Reading a minibinder's interface with an archaeal PPC domain

A phenylalanine sits in a loop of the target, a PPC domain-containing protein from Archaea, and both helices of a 69-residue minibinder gather around it. Nothing here comes from a binding experiment; every structure and effect is predicted.

Target sequence: MISDIEKNYIVVKLEKGDDVGESISQVLDDYGIFSGLIEYGIGMIRDLEVGYWNGKEYEKAKLQMPGEVVSFHGTISSNEPRLHIHTSVAISDHSVKGGHFFSGTADPLMEIHILRLEEVVLKRELNPNSGLKELTFD

Starting binder: GPPSPEERRELKARIPALRKAINDSAMEQAGRARESGVPFRRANMPPKERAEIDSLMRQLAEAEERLAQ

Folding the sequences together gives this model.
């Protein structure tokens, strides 16, 4: 994994075998990022685990084969869960599958663009009405 | 016990300052890594600069915990 920063824009390259969630978290730690946006991701991801919220729990699906990333976007919060990311991937027949991102591995690579928020602080708080840890501002 | 109103005001001012200090230090070290042609990682920072960021992170955690009381 390699990265560089210009002002508030971080460009990250994940290499083959890099865990996507752990690599993003490492970049956040390396640059001291507490709040931000995942502007986009491109590349390919294997062993993708995604979920669909059914009102009570996430219904998970796993895609073992590498998929072409069509969308990869989200928020970065200062507390857990730090990452809220939705993704979609195209498989070999060009059908697209996606959902709430849980895990995946870059293969052969991913390129991710992160925007650091300097003044706005993003947080996650449980809302008992929805059962979800919802975005709030500190 | 919970912080006084004066303590809350100080903590609310200090927390953003600590976050800024952490980010400013990390950005300085990222610039030095770029100039040296080496990958930027917090674990690969010079020991003194890494220790300073670690200290700021501890102070931030303590300030956030105190404010939450």
């Amino acid at each position: 994994m390699i990265s560089d920063i210009e002002k508030n824009y971080i460009v990250v390259k994940l290499e083959k075998g890099d865990d996507v969630g752990e690599s993003i978290s490492q970049v956040l730690d390396d640059y001291g990022i507490f709040s931000g946006l995942i502007e986009y991701g491109i590349g390919m991801i294997r062993d993708l685990e995604v979920g669909y919220w059914n009102g009570k729990e996430y219904e998970k699906a796993k895609l073992q084969m590498p998929g072409e990333v069509v969308s990869f976007h989200g928020t970065i919060s200062s507390n857990e869960p730090r990452l809220h990311i939705h993704t979609s991937v195209a498989i070999s027949d060009h059908s697209v599958k996606g959902g709430h991102f849980f895990s995946g591995t870059a293969d052969p690579l991913m390129e991710i663009h992160i925007l650091r928020l300097e003044e706005v602080v993003l947080k996650r708080e449980l809302n008992p009405n929805s059962g979800l840890k919802e975005l709030t501002f500190d | 016990g919970p912080p006084s109103p004066e303590e809350r005001r100080e903590l609310k001012a200090r927390i953003p300052a600590l976050r800024k200090a952490i980010n400013d230090s990390a950005m300085e070290q990222a610039g030095r890594a770029r100039e040296s042609g080496v990958p930027f990682r917090r674990a690969n920072m010079p020991p003194k600069e890494r220790a300073e960021i670690d200290s700021l992170m501890r102070q931030l955690a303590e300030a956030e915990e105190r404010l939450a009381q």

That phenylalanine is target F34, and the starting binder meets it with R19 and I22 from helix 1 and M57 and L60 from helix 2. Each candidate is made from the incumbent, the best design so far, and compared with it. Target residues are marked as such; all others belong to the binder.

Is R34F+R41Y a help, a hindrance, or neither for binding the target?

Result: A large predicted hindrance. In the incumbent, R34 on helix 1 forms a salt bridge with target D4 and a hydrogen bond to the backbone of target I5, while loop residue R41 bonds to the backbone of target M1. The candidate cannot be placed reliably. Losing those polar links is a plausible cause, though neither change is isolated.

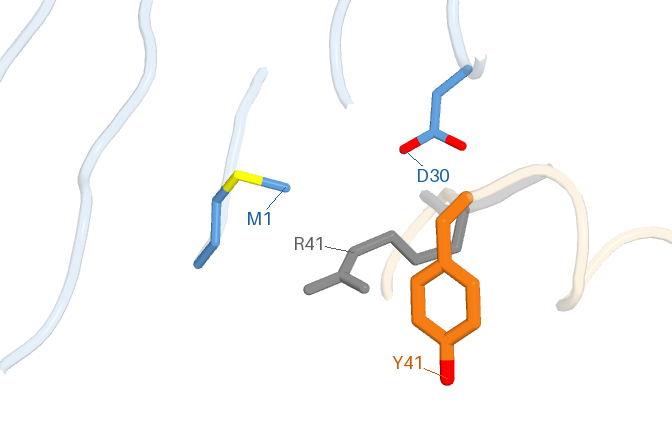
R41Y overlaid on the incumbent's pose near target M1 and D30, with the old side chain gray, the new one orange and target residues blue. The close-ups each come from a single predicted structure, whose polar contacts are dashed; a bond that most other predictions lack is treated as absent in the text.

What verdict would you give R32K+F40H?

Result: Neutral; predicted binding is about level, and the incumbent stays. Position 32 makes no consistent target contact with either side chain. In the loop, H40 rests against target D30 and Y31 as F40 does and adds a hydrogen bond to the former's backbone. R42 stops leaning on target D30, which may offset any gain.

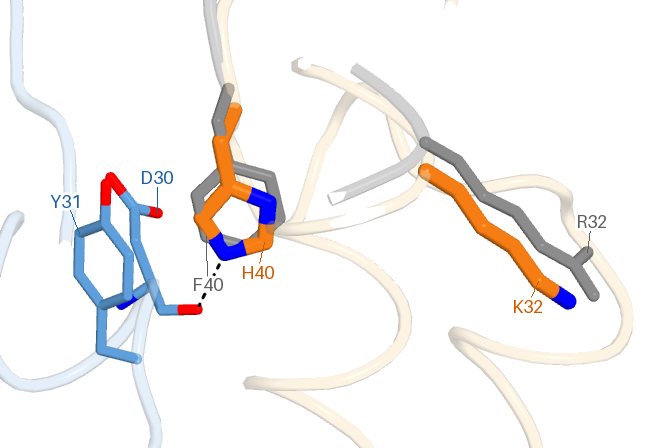
R32K+F40H, with target D30 and Y31.

Does F40L weaken or strengthen the binder's grip?

Result: It weakens the modelled grip. Leucine still touches target D30 and Y31, so the contacts alone do not explain the drop. A flat ring may fit this surface better than a branched side chain.

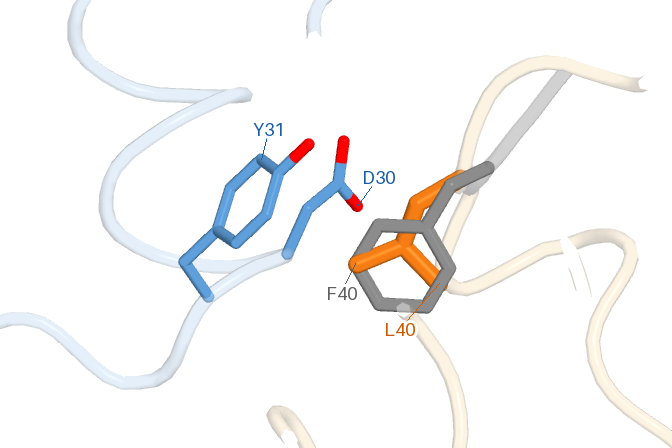
F40L beside target D30 and Y31.

What does F40Y do to binding?

Result: It leaves predicted binding essentially unchanged, and F40 is kept. Tyrosine preserves the ring's contacts with target D30 and Y31 and adds a hydrogen bond to the backbone of target D30. That bond may only repay the cost of taking a hydroxyl out of water.

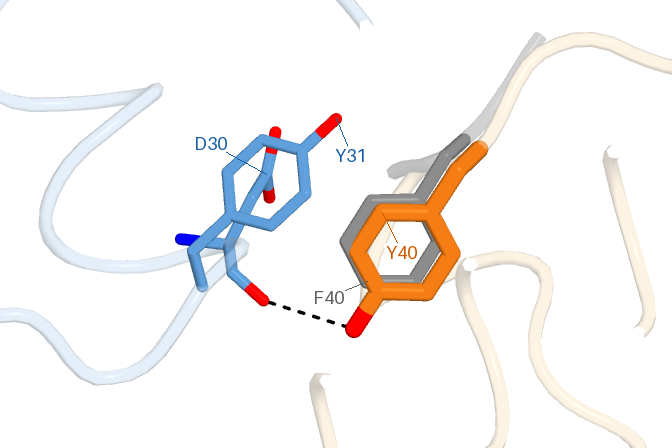
F40Y beside target D30 and Y31.

What happens to binding if we go with M27Q+A30E?

Result: It is predicted to get much weaker. On the incumbent's helix 1, M27 lies against target I5 and A30 against target Y31. No trustworthy complex emerges for the candidate. A long, charged glutamate may not fit where alanine does, and glutamine is a more polar partner for isoleucine, but the two effects cannot be separated.

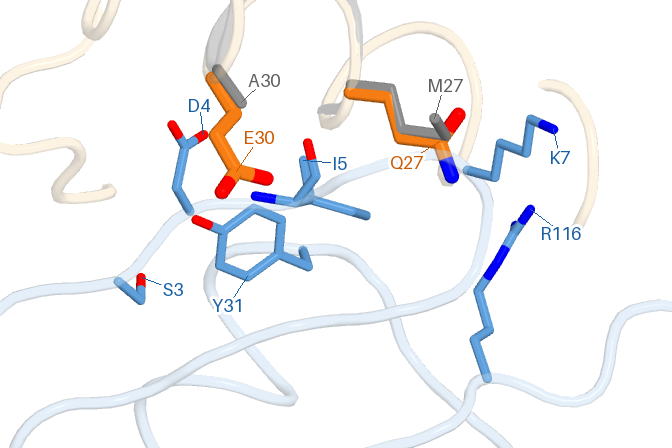
M27Q+A30E overlaid on the incumbent's pose, with target residues including I5, Y31 and R116.

Would you call N23I a help, a hindrance, or neither?

Result: A predicted help, and this candidate becomes the incumbent. N23, on helix 1, hydrogen-bonds to target R116 and the backbone of target Y31. Isoleucine gives up both bonds and settles against target F34 and E118, while A30 loses touch with target Y31. Nonpolar contact here seems to be worth more than asparagine's bonds.

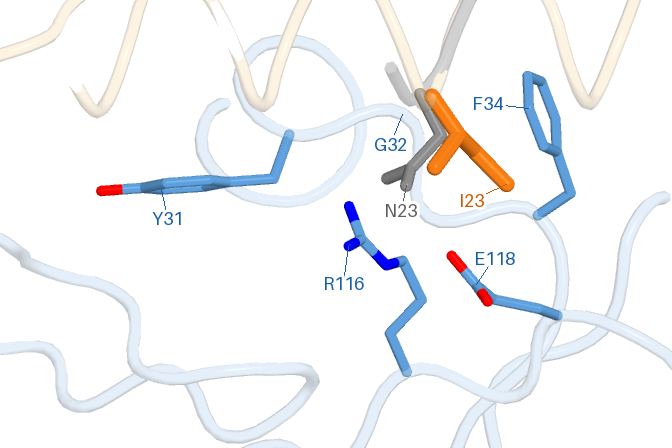
N23I among target Y31, G32, F34, R116 and E118.

What is your verdict on M57Y?

Result: Strongly favourable; predicted binding rises sharply, and Y57 joins I23 in the incumbent. Tyrosine keeps methionine's contact with target F34 and adds a hydrogen bond to the backbone of target D29. Elsewhere, I23 gains contact with target R116, and P39 with target I2. The rigid ring probably serves twice, covering the phenylalanine while holding its hydroxyl near the target's backbone.

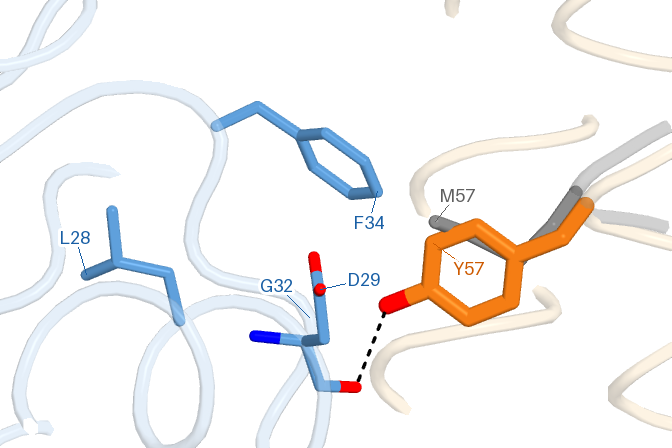
M57Y with target L28, D29, G32 and F34.

Does I22Y tighten or loosen the binder's hold?

Result: It greatly loosens the predicted hold. I22 touches target F34; Y22 does too, while also reaching target G32 and bonding to the backbone of target D29. But Y57 loses both its own bond to that backbone and its contact with target F34, and P39 parts from target I2. The two tyrosines appear to compete for one spot, and a new salt bridge from E64 to target K123 does not make up the difference.

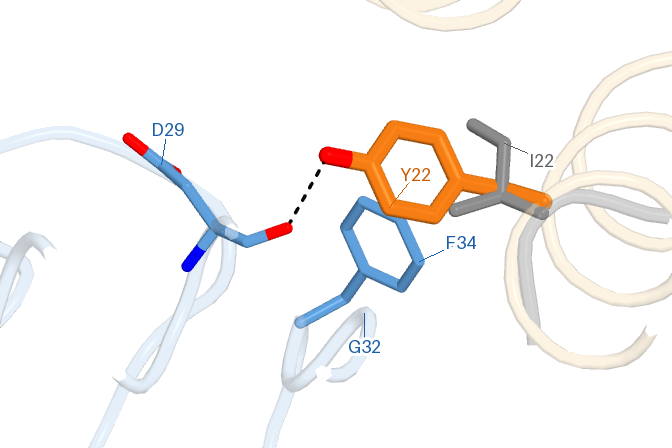
I22Y with target D29, G32 and F34.

How does R19L affect binding?

Result: It severely impairs computed binding. Leucine contacts target F34 just as arginine does. I23 slips away from target G32, and R42 gains a hydrogen bond to the backbone of target D29. These shifts do not readily explain so large a loss, though arginine's reach or positive charge may matter on this acidic surface.

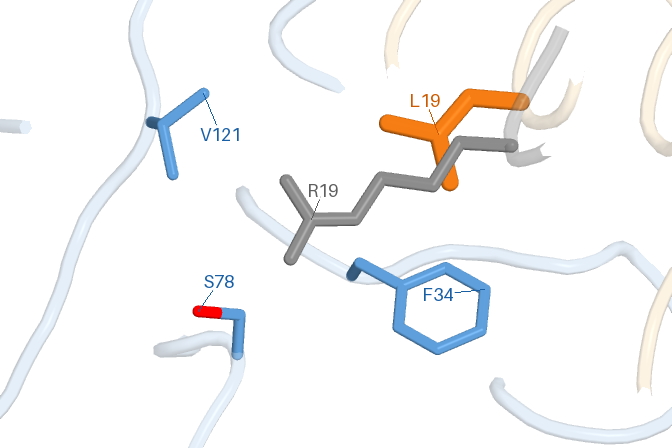
R19L with target F34, S78 and V121.

What happens if we go with R34E+R41H?

Result: Predicted binding gets far weaker. R34's salt bridge with target D4 and its bond to the backbone of target I5 give way to two negative charges close together. H41 trades contact with target M1 for a hydrogen bond to target D30, and the contacts of I23 with target G32 and P39 with target I2 disappear. Repulsion is a likely contributor, although R41H may share the blame.

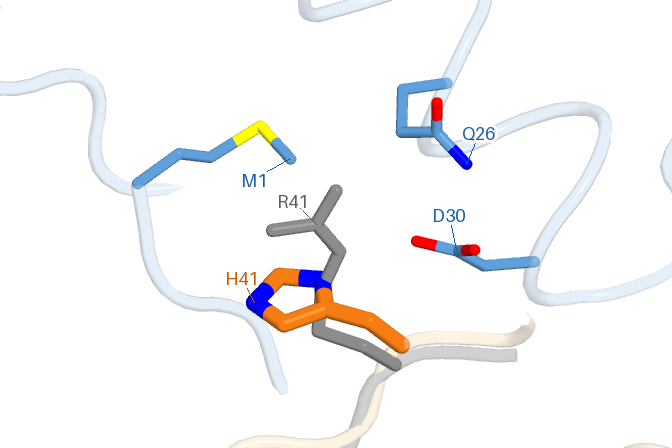
R41H with target M1, Q26 and D30.

Is R19L+Y57R a help, a hindrance, or neither?

Result: A major hindrance in the prediction, which offers no dependable bound arrangement. Both original side chains touch target F34, and Y57 also bonds to the backbone of target D29. Since R19L is already very costly alone, this candidate says little about arginine at position 57.

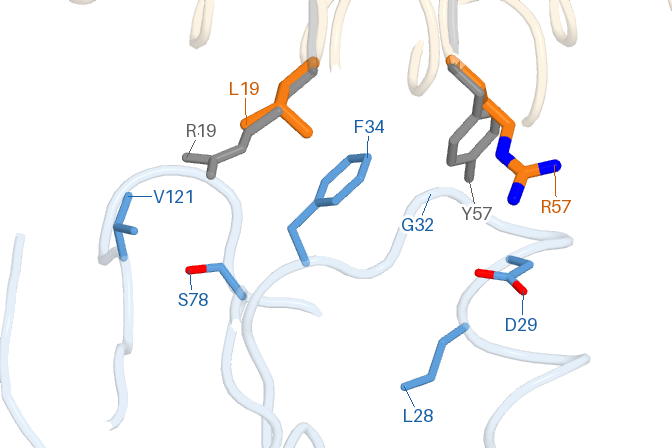
R19L+Y57R overlaid on the incumbent's pose, with target residues including D29, F34 and V121.

How would you judge A26S?

Result: Unfavourable; expected binding goes down. Serine retains alanine's contact with target Y31 and adds hydrogen bonds to that residue's backbone and to target R116, while I23 loses target G32. N23 has the same two bonding partners in the starting design, and replacing it helps, so this patch may not reward polar groups enough to cover their removal from water.

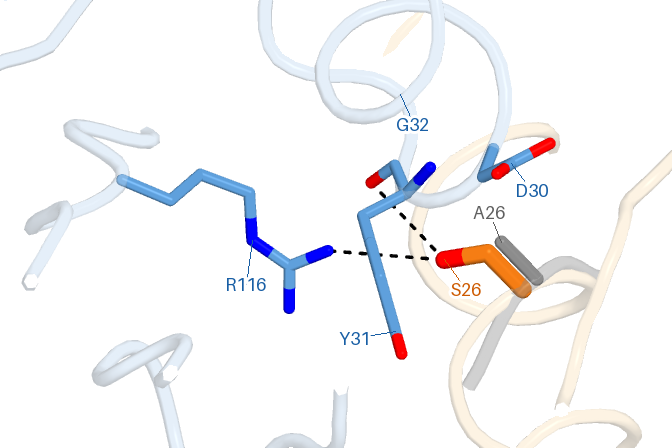
A26S with target D30, Y31, G32 and R116.

Does R42M strengthen or weaken the grip?

Result: It is predicted to weaken it. Methionine still lies against target D30, and the hydrogen bond from the binder's backbone to that residue survives. The contacts leave the loss unexplained, but removing a positive charge near target D29 and D30 could reduce attraction.

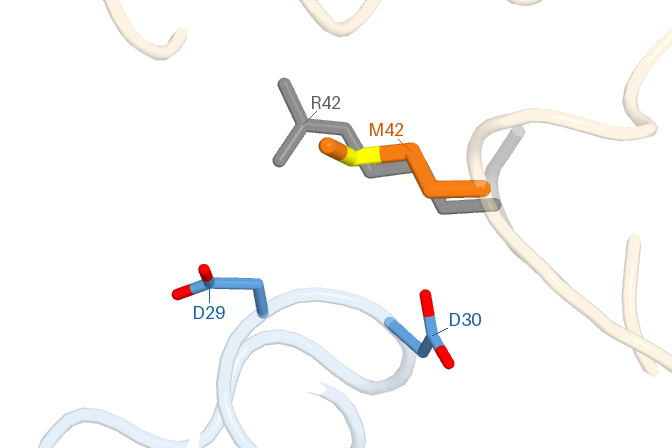
R42M beside target D29 and D30.

What does P16K+M27D do to binding?

Result: It enhances predicted binding, and both changes enter the incumbent. P16 has no lasting target contact, whereas K16 forms a salt bridge with target E119. D27 exchanges methionine's contacts with target I5 and R116 for a salt bridge with that arginine, despite lying near the like charge of target E118. Either new pairing could drive the gain, as could removing a proline from helix 1.

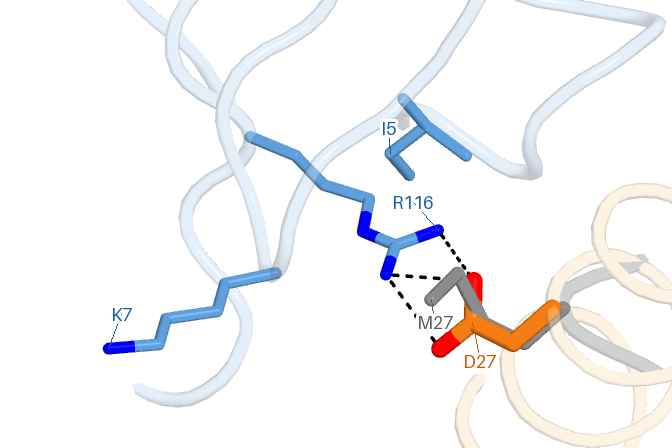
M27D with target I5, K7 and R116.

What happens if we make F40Y in this incumbent?

Result: Very little; modelled binding is roughly unchanged, and F40 stays. Tyrosine again keeps the contacts with target D30 and Y31 and bonds to the former's backbone. In both settings, the extra bond brings no clear benefit.

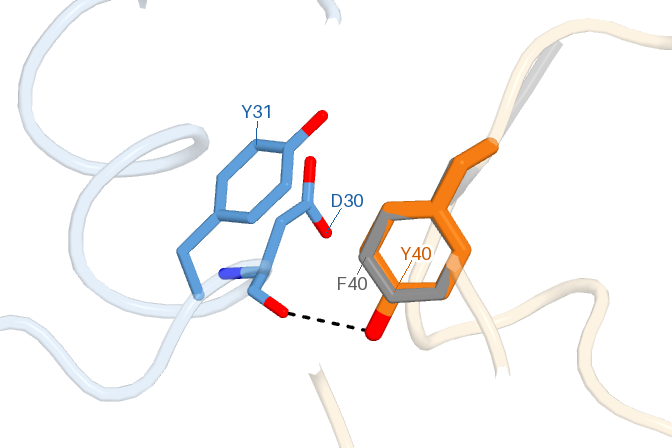
F40Y with target D30 and Y31.

Would I23Y be a help, a hindrance, or neither?

Result: A large predicted hindrance. Tyrosine touches target G32, R116 and E118, as isoleucine does, and adds target F34, so the contacts do not account for the fall. The bulky ring may crowd a space that suits a compact side chain.

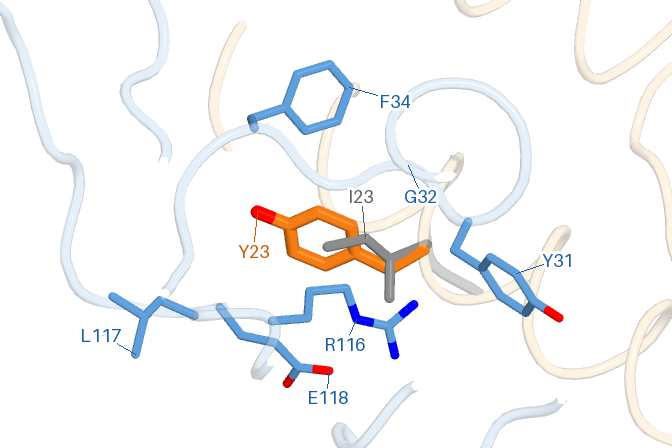
I23Y among target Y31, G32, F34, R116, L117 and E118.

The best design overall carries P16K+N23I+M27D+M57Y. It is predicted to bind far better than the start, with a confidently modelled interface.

Final binder: GPPSPEERRELKARIKALRKAIIDSADEQAGRARESGVPFRRANMPPKERAEIDSLYRQLAEAEERLAQ

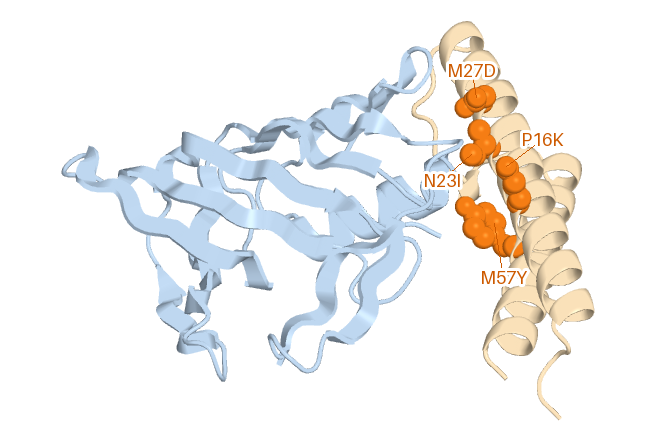
The final complex, with the target pale blue, the binder pale orange and side chains that differ from the start as orange spheres.

What, then, does this target want from a binder? The predictions favour surrounding target F34 with R19, I22, L60 and a tyrosine at 57 that also reaches the backbone of target D29. Nearby they prefer compact nonpolar side chains, isoleucine at 23 and alanine at 26, and an aromatic ring at 40 against target D30 and Y31.

Around that centre, the favoured design matches charges: K12 with target D138, K16 with target E119, D27 with target R116, R34 with target D4 and R42 with target D29. Of these, only R42 is tested by a single change.

The predictions argue against tyrosine at 22 or 23, leucine at 19 or 40, serine at 26 and methionine at 42, as well as M27Q+A30E and both joint replacements of R34 and R41. They also suggest judging an added hydrogen bond by what it displaces, since several candidates gain one and are predicted to bind no better, or worse.